# Minibinder mutations against an Acidobacteriota thioesterase domain

The starting design is a helical minibinder of 75 residues, and the modelling finds no reliable position for it on its target, a thioesterase domain-containing protein from an Acidobacteriota bacterium.

Target: MSMERTPTSPTPYSAHLGIEIVETGDGTALLRLPLLEHICNRRGVVHGGALASLLDSALGTAVISSIDHEEWCGTLQLSVQYNDPARRGPLVGVGRVVRRGRHVAFAEGEVTDGEGQIVARAHGTWVIWPGHPDGEATSS

Starting design: GRATPRFVRELRERNPAEATFVLIKIDQFLARMRRASESGNGEEEKRRARRDFLRKLRKLGLEPSSEDMEEVLAQ

Computed backbone of the complex, before any changes:
Amino acid sequence: MSMERTPTSPTPYSAHLGIEIVETGDGTALLRLPLLEHICNRRGVVHGGALASLLDSALGTAVISSIDHEEWCGTLQLSVQYNDPARRGPLVGVGRVVRRGRHVAFAEGEVTDGEGQIVARAHGTWVIWPGHPDGEATSS
Amino acid sequence: GRATPRFVRELRERNPAEATFVLIKIDQFLARMRRASESGNGEEEKRRARRDFLRKLRKLGLEPSSEDMEEVLAQ
């Protein structure tokens, strides 16, 4: 049985945006981002960068939940399609690992807004390394 | 095809992302149940799989009934 290595809190950047980890394990993750003033443009639409950040966190957390606790991962590629404007919170992101090799993992996911619409979808690639880097607070 | 369980359909109306997450967990649970049927410790592993699945759903505020679980396992 795999030992889940689940982050107890998001990274400093994600925490600053307001991203919360709701549940993660077995190559999946469920994250939430309340609609905050600083993640929106002047018209109250969630910025594409905030959606990308939520997706990077959701997919990355899913990957982290599928690797050994000595391993770490980093984003190599993230591709986001913005399907609809997001105007209502909270935003909820789901990530899942699609395929995992020895040194790379592929993941995908989506974000829904507070009205239940899928507002963005993503897929991406994560590199997997055998150990944590020193100075973890400054790494991605 | 396969029908989405009723309790998931109700969740989808209020929170589609959580419903998607639950559907992924159902798929993982069913795969684990199938693998357990092929092992020498099958019944014990099936009990662990069910316990783990229900624990995850409780964290989301979901408590499937016996009928809900029968619907899930019928897939």

The structures and the direction of every binding change are computed, and none is confirmed by measurement. Each candidate carries binder mutations made on the template, the best design so far, and is compared with it.

## F21->Y, Q28->A

This candidate scores below the starting design. Both mutations lie in helix 2, one adding a hydroxyl to an aromatic ring and the other removing an amide. Neither design docks convincingly, so contacts cannot explain the difference.

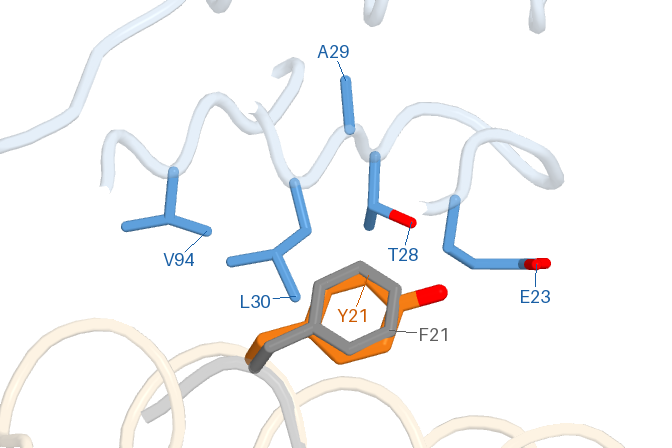
F21->Y near target E23, T28, A29, L30 and V94, with the old side chain gray, the new one orange and target residues blue. In every panel, a dashed line is a polar contact in that particular model; a bond that most other predictions lack is treated as absent in the text.

## T20->I, F21->V, K56->R

These mutations are expected to hurt. Helix 2 gains two branched aliphatic residues at the cost of a hydroxyl and a ring, while helix 3 keeps its charge. Placement remains uncertain, and the starting design stays the template.

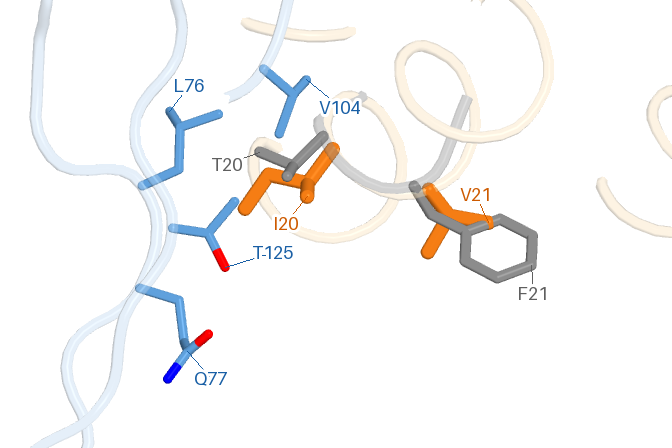
F21->V and T20->I near target L76, Q77, V104 and T125, with the old binder laid onto the new pose.

## N15->V, I24->R, Q28->R

The result is a poorer predicted binder. The loop before helix 2 loses an amide and the helix gains two positive charges, but there is still no dependable interface to interpret.

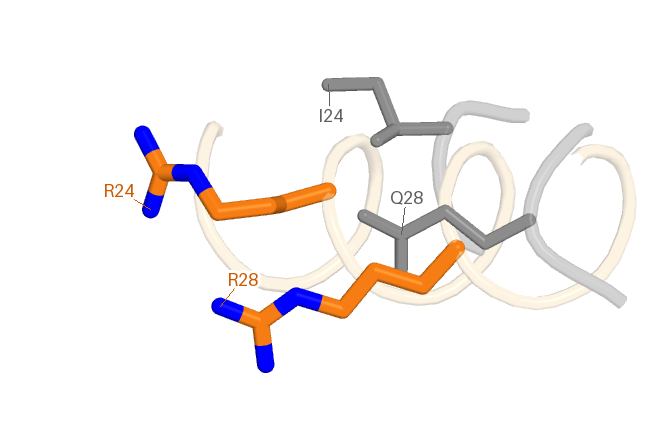
I24->R and Q28->R, with the old binder laid onto the new pose and no target residue close enough to draw.

## P16->A, E18->I

The modelled interaction gets much stronger, and this candidate becomes the template. The binder now settles against target strands and a neighbouring loop. At the start of helix 2, A16 brushes target G116 and I118, while I18 rests on target V92.

Replacing proline frees a backbone NH, and isoleucine plausibly suits a valine neighbour better than charged glutamate does. Since they arrive together, neither can take the credit alone.

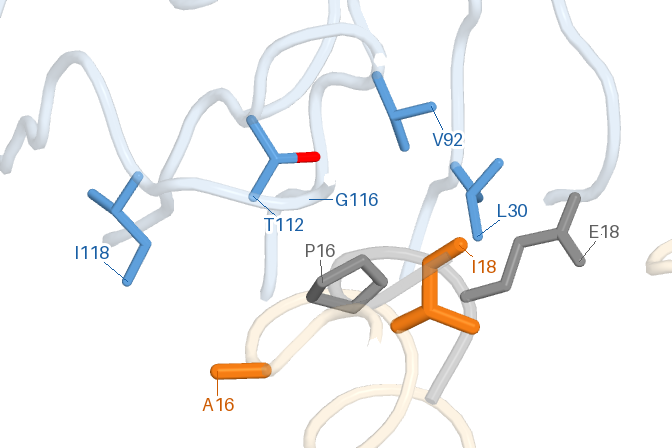
P16->A and E18->I near target L30, V92, T112, G116 and I118.

## R14->Q, A17->L, F21->L, L60->Q

This set scores far below the template and loses its defined placement. In the template, R14 in helix 1 grazes target E115 and G116, A17 sits on target V94, and F21 covers target E23, T28, A29 and L30. L60 in helix 3 also leans on that L30. Crowding at 17 and reduced nonpolar coverage at 21 and 60 are possible causes.

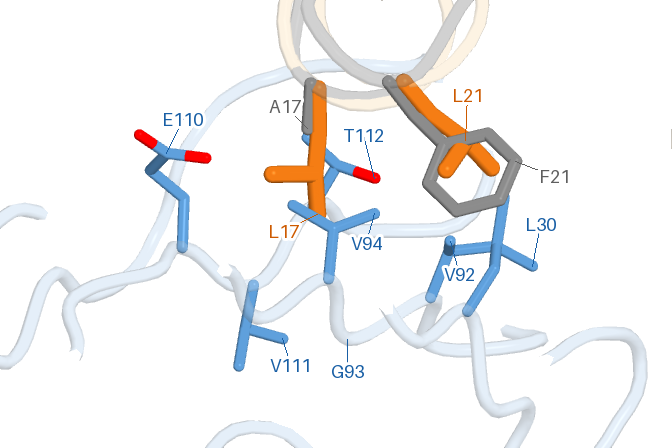
F21->L and A17->L laid onto the earlier pose, near target L30, V92, V94 and T112.

## F21->W, I24->N, L60->N

The candidate underperforms badly in silico, with no trustworthy docking. I24 normally lies against target T28 and R96, and L60 against target L30. Asparagine is short and polar, probably a poor substitute at either spot, and tryptophan may not fit where F21 does.

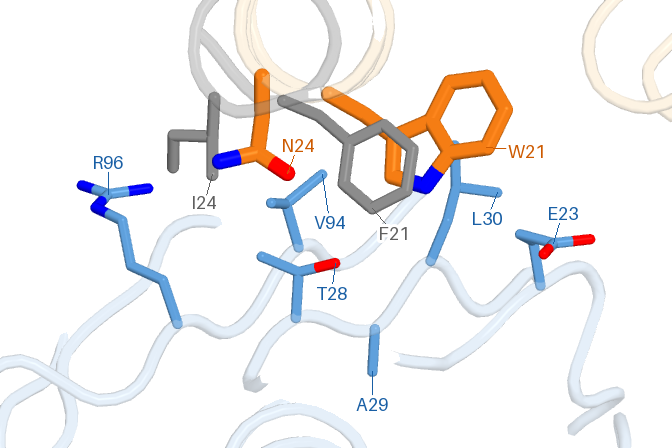
F21->W and I24->N near target E23, T28, L30, V94 and R96.

## N15->E, I24->E

This pair is expected to hurt greatly, and the binder's position becomes uncertain. The template's N15 hydrogen-bonds to target T112 and nestles against target G116; glutamate is longer and its side chain cannot donate a hydrogen bond. A glutamate at 24 could in principle pair with target R96, but no such pairing is established.

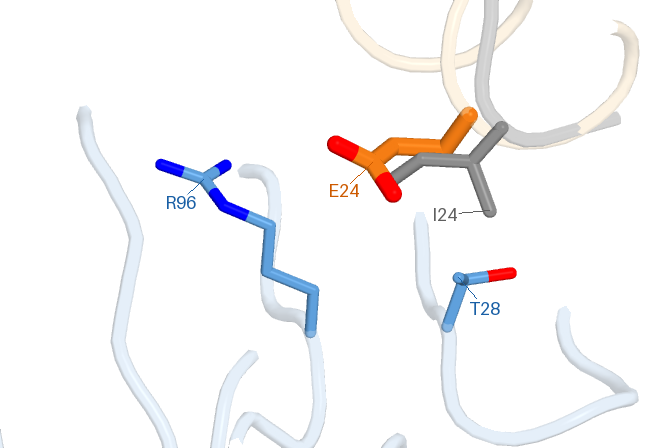
I24->E beside target T28 and R96.

## R14->Q, K25->R, Q28->H

The modelled interaction gets much weaker, although the binder stays docked. Q14 grazes target E115 and G116 as R14 does. R25 keeps the hydrogen bonds of K25 to the target's G25 backbone and T28, and adds a salt bridge to target D26. H28 touches D26 but loses the bond Q28 makes to its backbone.

That lost bond may matter, though the contacts hardly explain so large a drop. An extra salt bridge does not guarantee a better design.

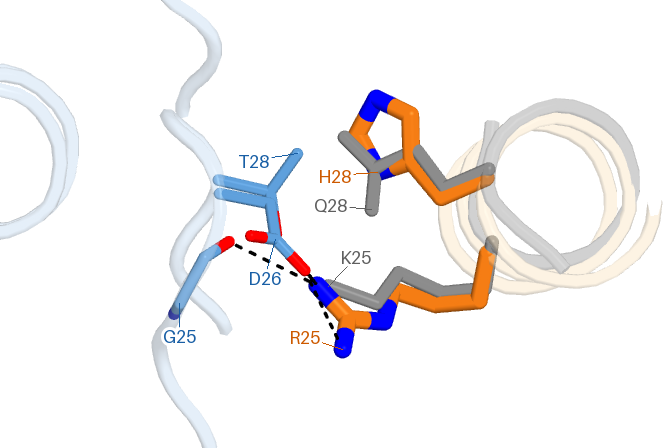
K25->R and Q28->H near target G25, D26 and T28.

## R14->N, N15->L, T20->D, L60->M

This is a far poorer predicted binder, without a settled position. Leucine cannot reproduce the side-chain hydrogen bonding of N15 near target T112. T20, which only brushes target R96, becomes an acid that might be repelled by nearby target E110. The changes at 14 and 60 could also contribute.

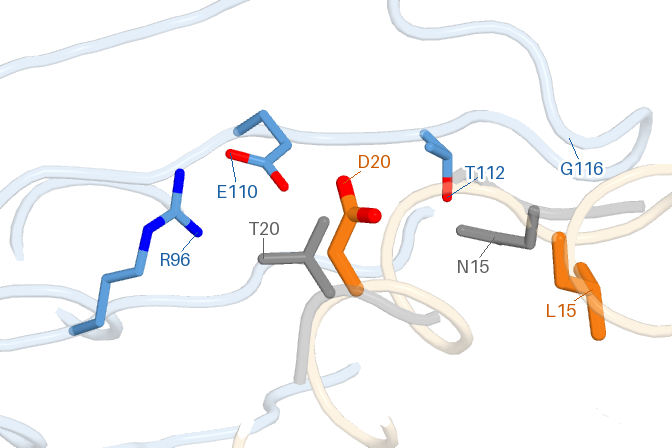
N15->L and T20->D near target R96, E110, T112 and G116.

## F29->L, M33->R, R48->E, K59->R

This candidate outperforms the template in silico and replaces it. In helix 3, R59 keeps the salt bridge that K59 forms with target E23. Binder positions 29, 33 and 48 make no lasting target contact before or after. Arginine's broader charged group or an effect on the binder's fold could help, but the contacts do not settle it.

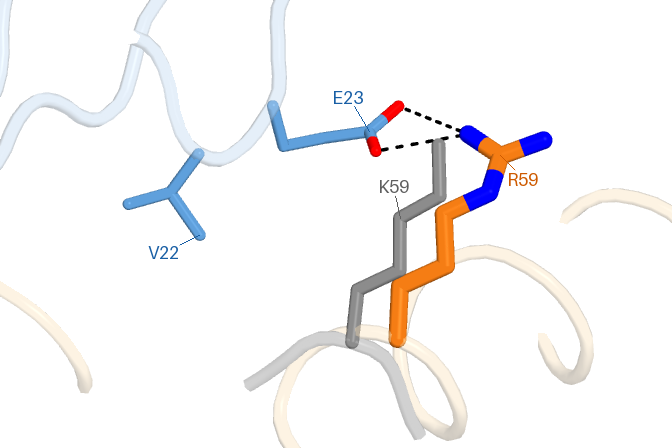
K59->R beside target V22 and E23.

## R14->E, A17->S, K25->P, R59->N

These mutations are expected to hurt severely, and docking is no longer reliable. Proline probably distorts helix 2 and cannot make the K25 bonds to target G25 and T28. Asparagine cannot form a salt bridge with target E23. Serine adds polarity where A17 fits against target V92, V94 and T112, and E14 brings negative charge toward target E115.

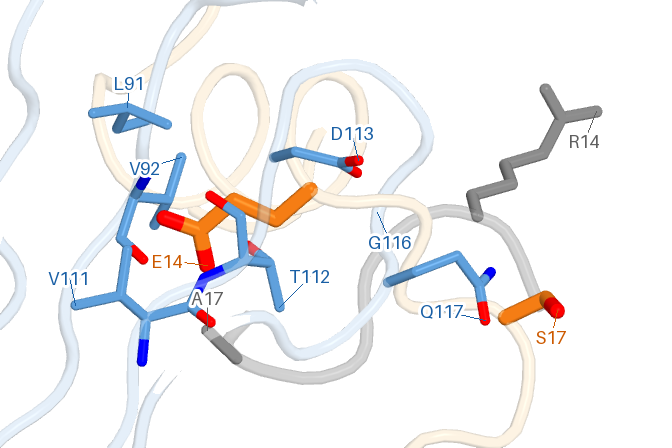
A17->S and R14->E laid onto the earlier pose, near target V92, T112, D113 and G116.

## N15->T, A16->H, L60->M

The candidate scores far below the template, and its placement is unclear. In the current template, A16 makes a backbone-to-backbone hydrogen bond with target G116 and rests on target I118. Histidine may be too bulky for so close an approach. Threonine may also miss the N15 bond to target T112, and methionine alters the fit on target L30.

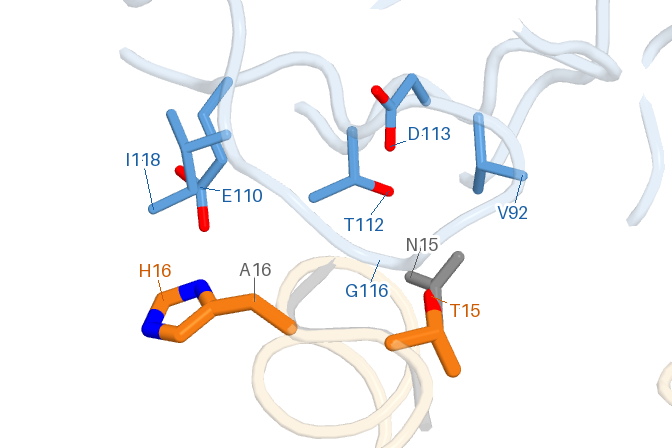
A16->H and N15->T near target V92, T112, G116 and I118.

## F21->Y, K25->Y, L60->I

Predicted binding gets much weaker, and no clear arrangement remains. F21 now reaches target V94 as well as target E23, T28, A29 and L30, a snug site that may lack room for a hydroxyl. Tyrosine at 25 removes the amine suited to target G25 and T28, and isoleucine reshapes the contact with target L30.

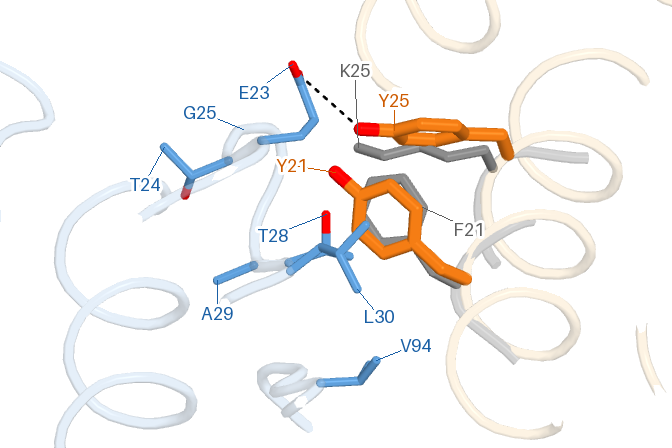
F21->Y and K25->Y near target E23, G25, T28, L30 and V94.

## N15->F, A16->E, F21->S, I24->V

This combination falls far short in silico and fails to dock consistently. Larger side chains replace the two that sit close to target G116, while smaller ones replace those covering target T28. The likely result is crowding at one end of the interface and gaps further along.

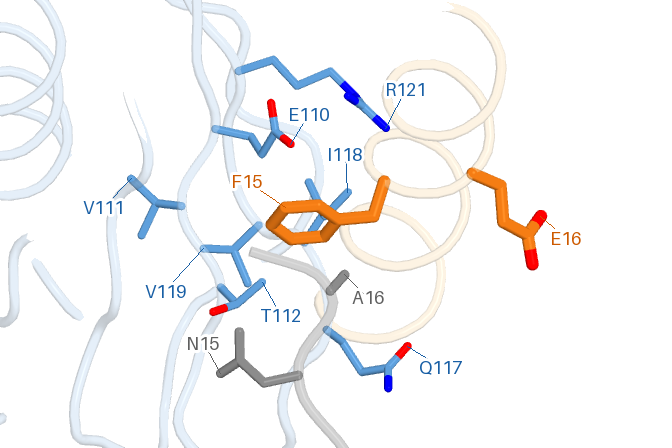
N15->F and A16->E laid onto the earlier pose, near target E110, T112, Q117 and I118.

## R14->Y, F21->M, I24->T

The outcome is again a much poorer predicted binder with an uncertain position. Methionine lacks the flat ring that F21 lays across the target strands, and threonine offers target T28 and R96 less nonpolar surface. Tyrosine also removes the positive charge near target E115.

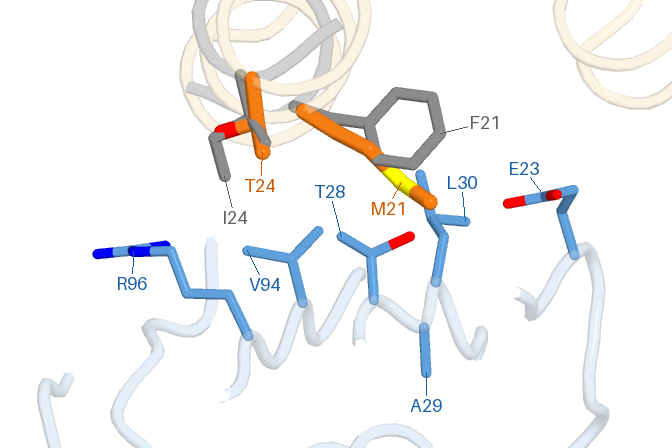
F21->M and I24->T near target T28, L30, V94 and R96.

## E10->R, L23->E, I26->V

These mutations are expected to help and are carried into the template. Binder position 10 is in helix 1, and 23 and 26 are in helix 2. None touches the target steadily before or after, so any benefit is presumably indirect, perhaps through helix packing or surface charge.

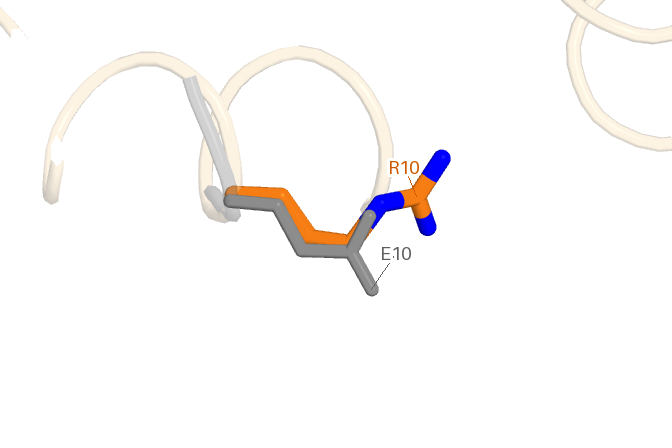
E10->R, with no target residue close enough to draw.

## I18->E, E23->L

Restoring these two starting residues scores below the template, which is kept. E18 grazes target L30 and V92 just as I18 now does, and binder position 23 stays out of contact. Isoleucine may suit those nonpolar neighbours better, but the unchanged contacts leave the cause open. Docking survives, so it does not depend on I18 in this background.

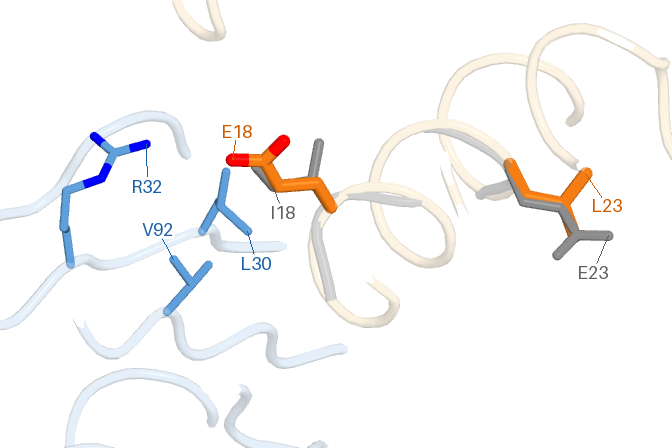
I18->E and E23->L, with target L30, R32 and V92 drawn.

## What the target favors

The best design carries E10->R, P16->A, E18->I, L23->E, I26->V, F29->L, M33->R, R48->E and K59->R. It is a far better predicted binder than the start, with a confidently modelled interface.

Final design: GRATPRFVRRLRERNAAIATFVEIKVDQLLARRRRASESGNGEEEKREARRDFLRKLRRLGLEPSSEDMEEVLAQ

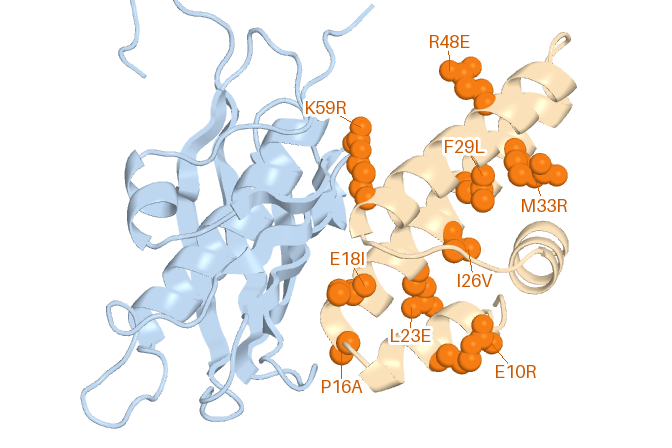
The final complex, with the target pale blue, the binder pale orange and side chains that differ from the start as orange spheres.

The predictions favor helix 2 lying across the target strands, with small residues at its start. Binder A16 meets the target's G116 backbone and I118, and A17 fits against target V92, V94 and T112. The nonpolar centre is binder F21 over target E23, T28, A29, L30 and V94, flanked by I24 on target T28 and R96 and by L60 on target L30.

Polar side chains complete the modelled interface. Binder N15 hydrogen-bonds to target T112, and T20 to target E110 while resting on target V94. Binder K25 bonds to the target's G25 backbone and T28, Q28 to the target's D26 backbone, and a positive residue at 59 pairs with target E23.

The predictions argue against proline at 16 or 25, bulk at 16 or 17, polar residues at 24 or 60, and replacing N15 or F21. Every candidate changes several positions, so these preferences are inferences from combinations.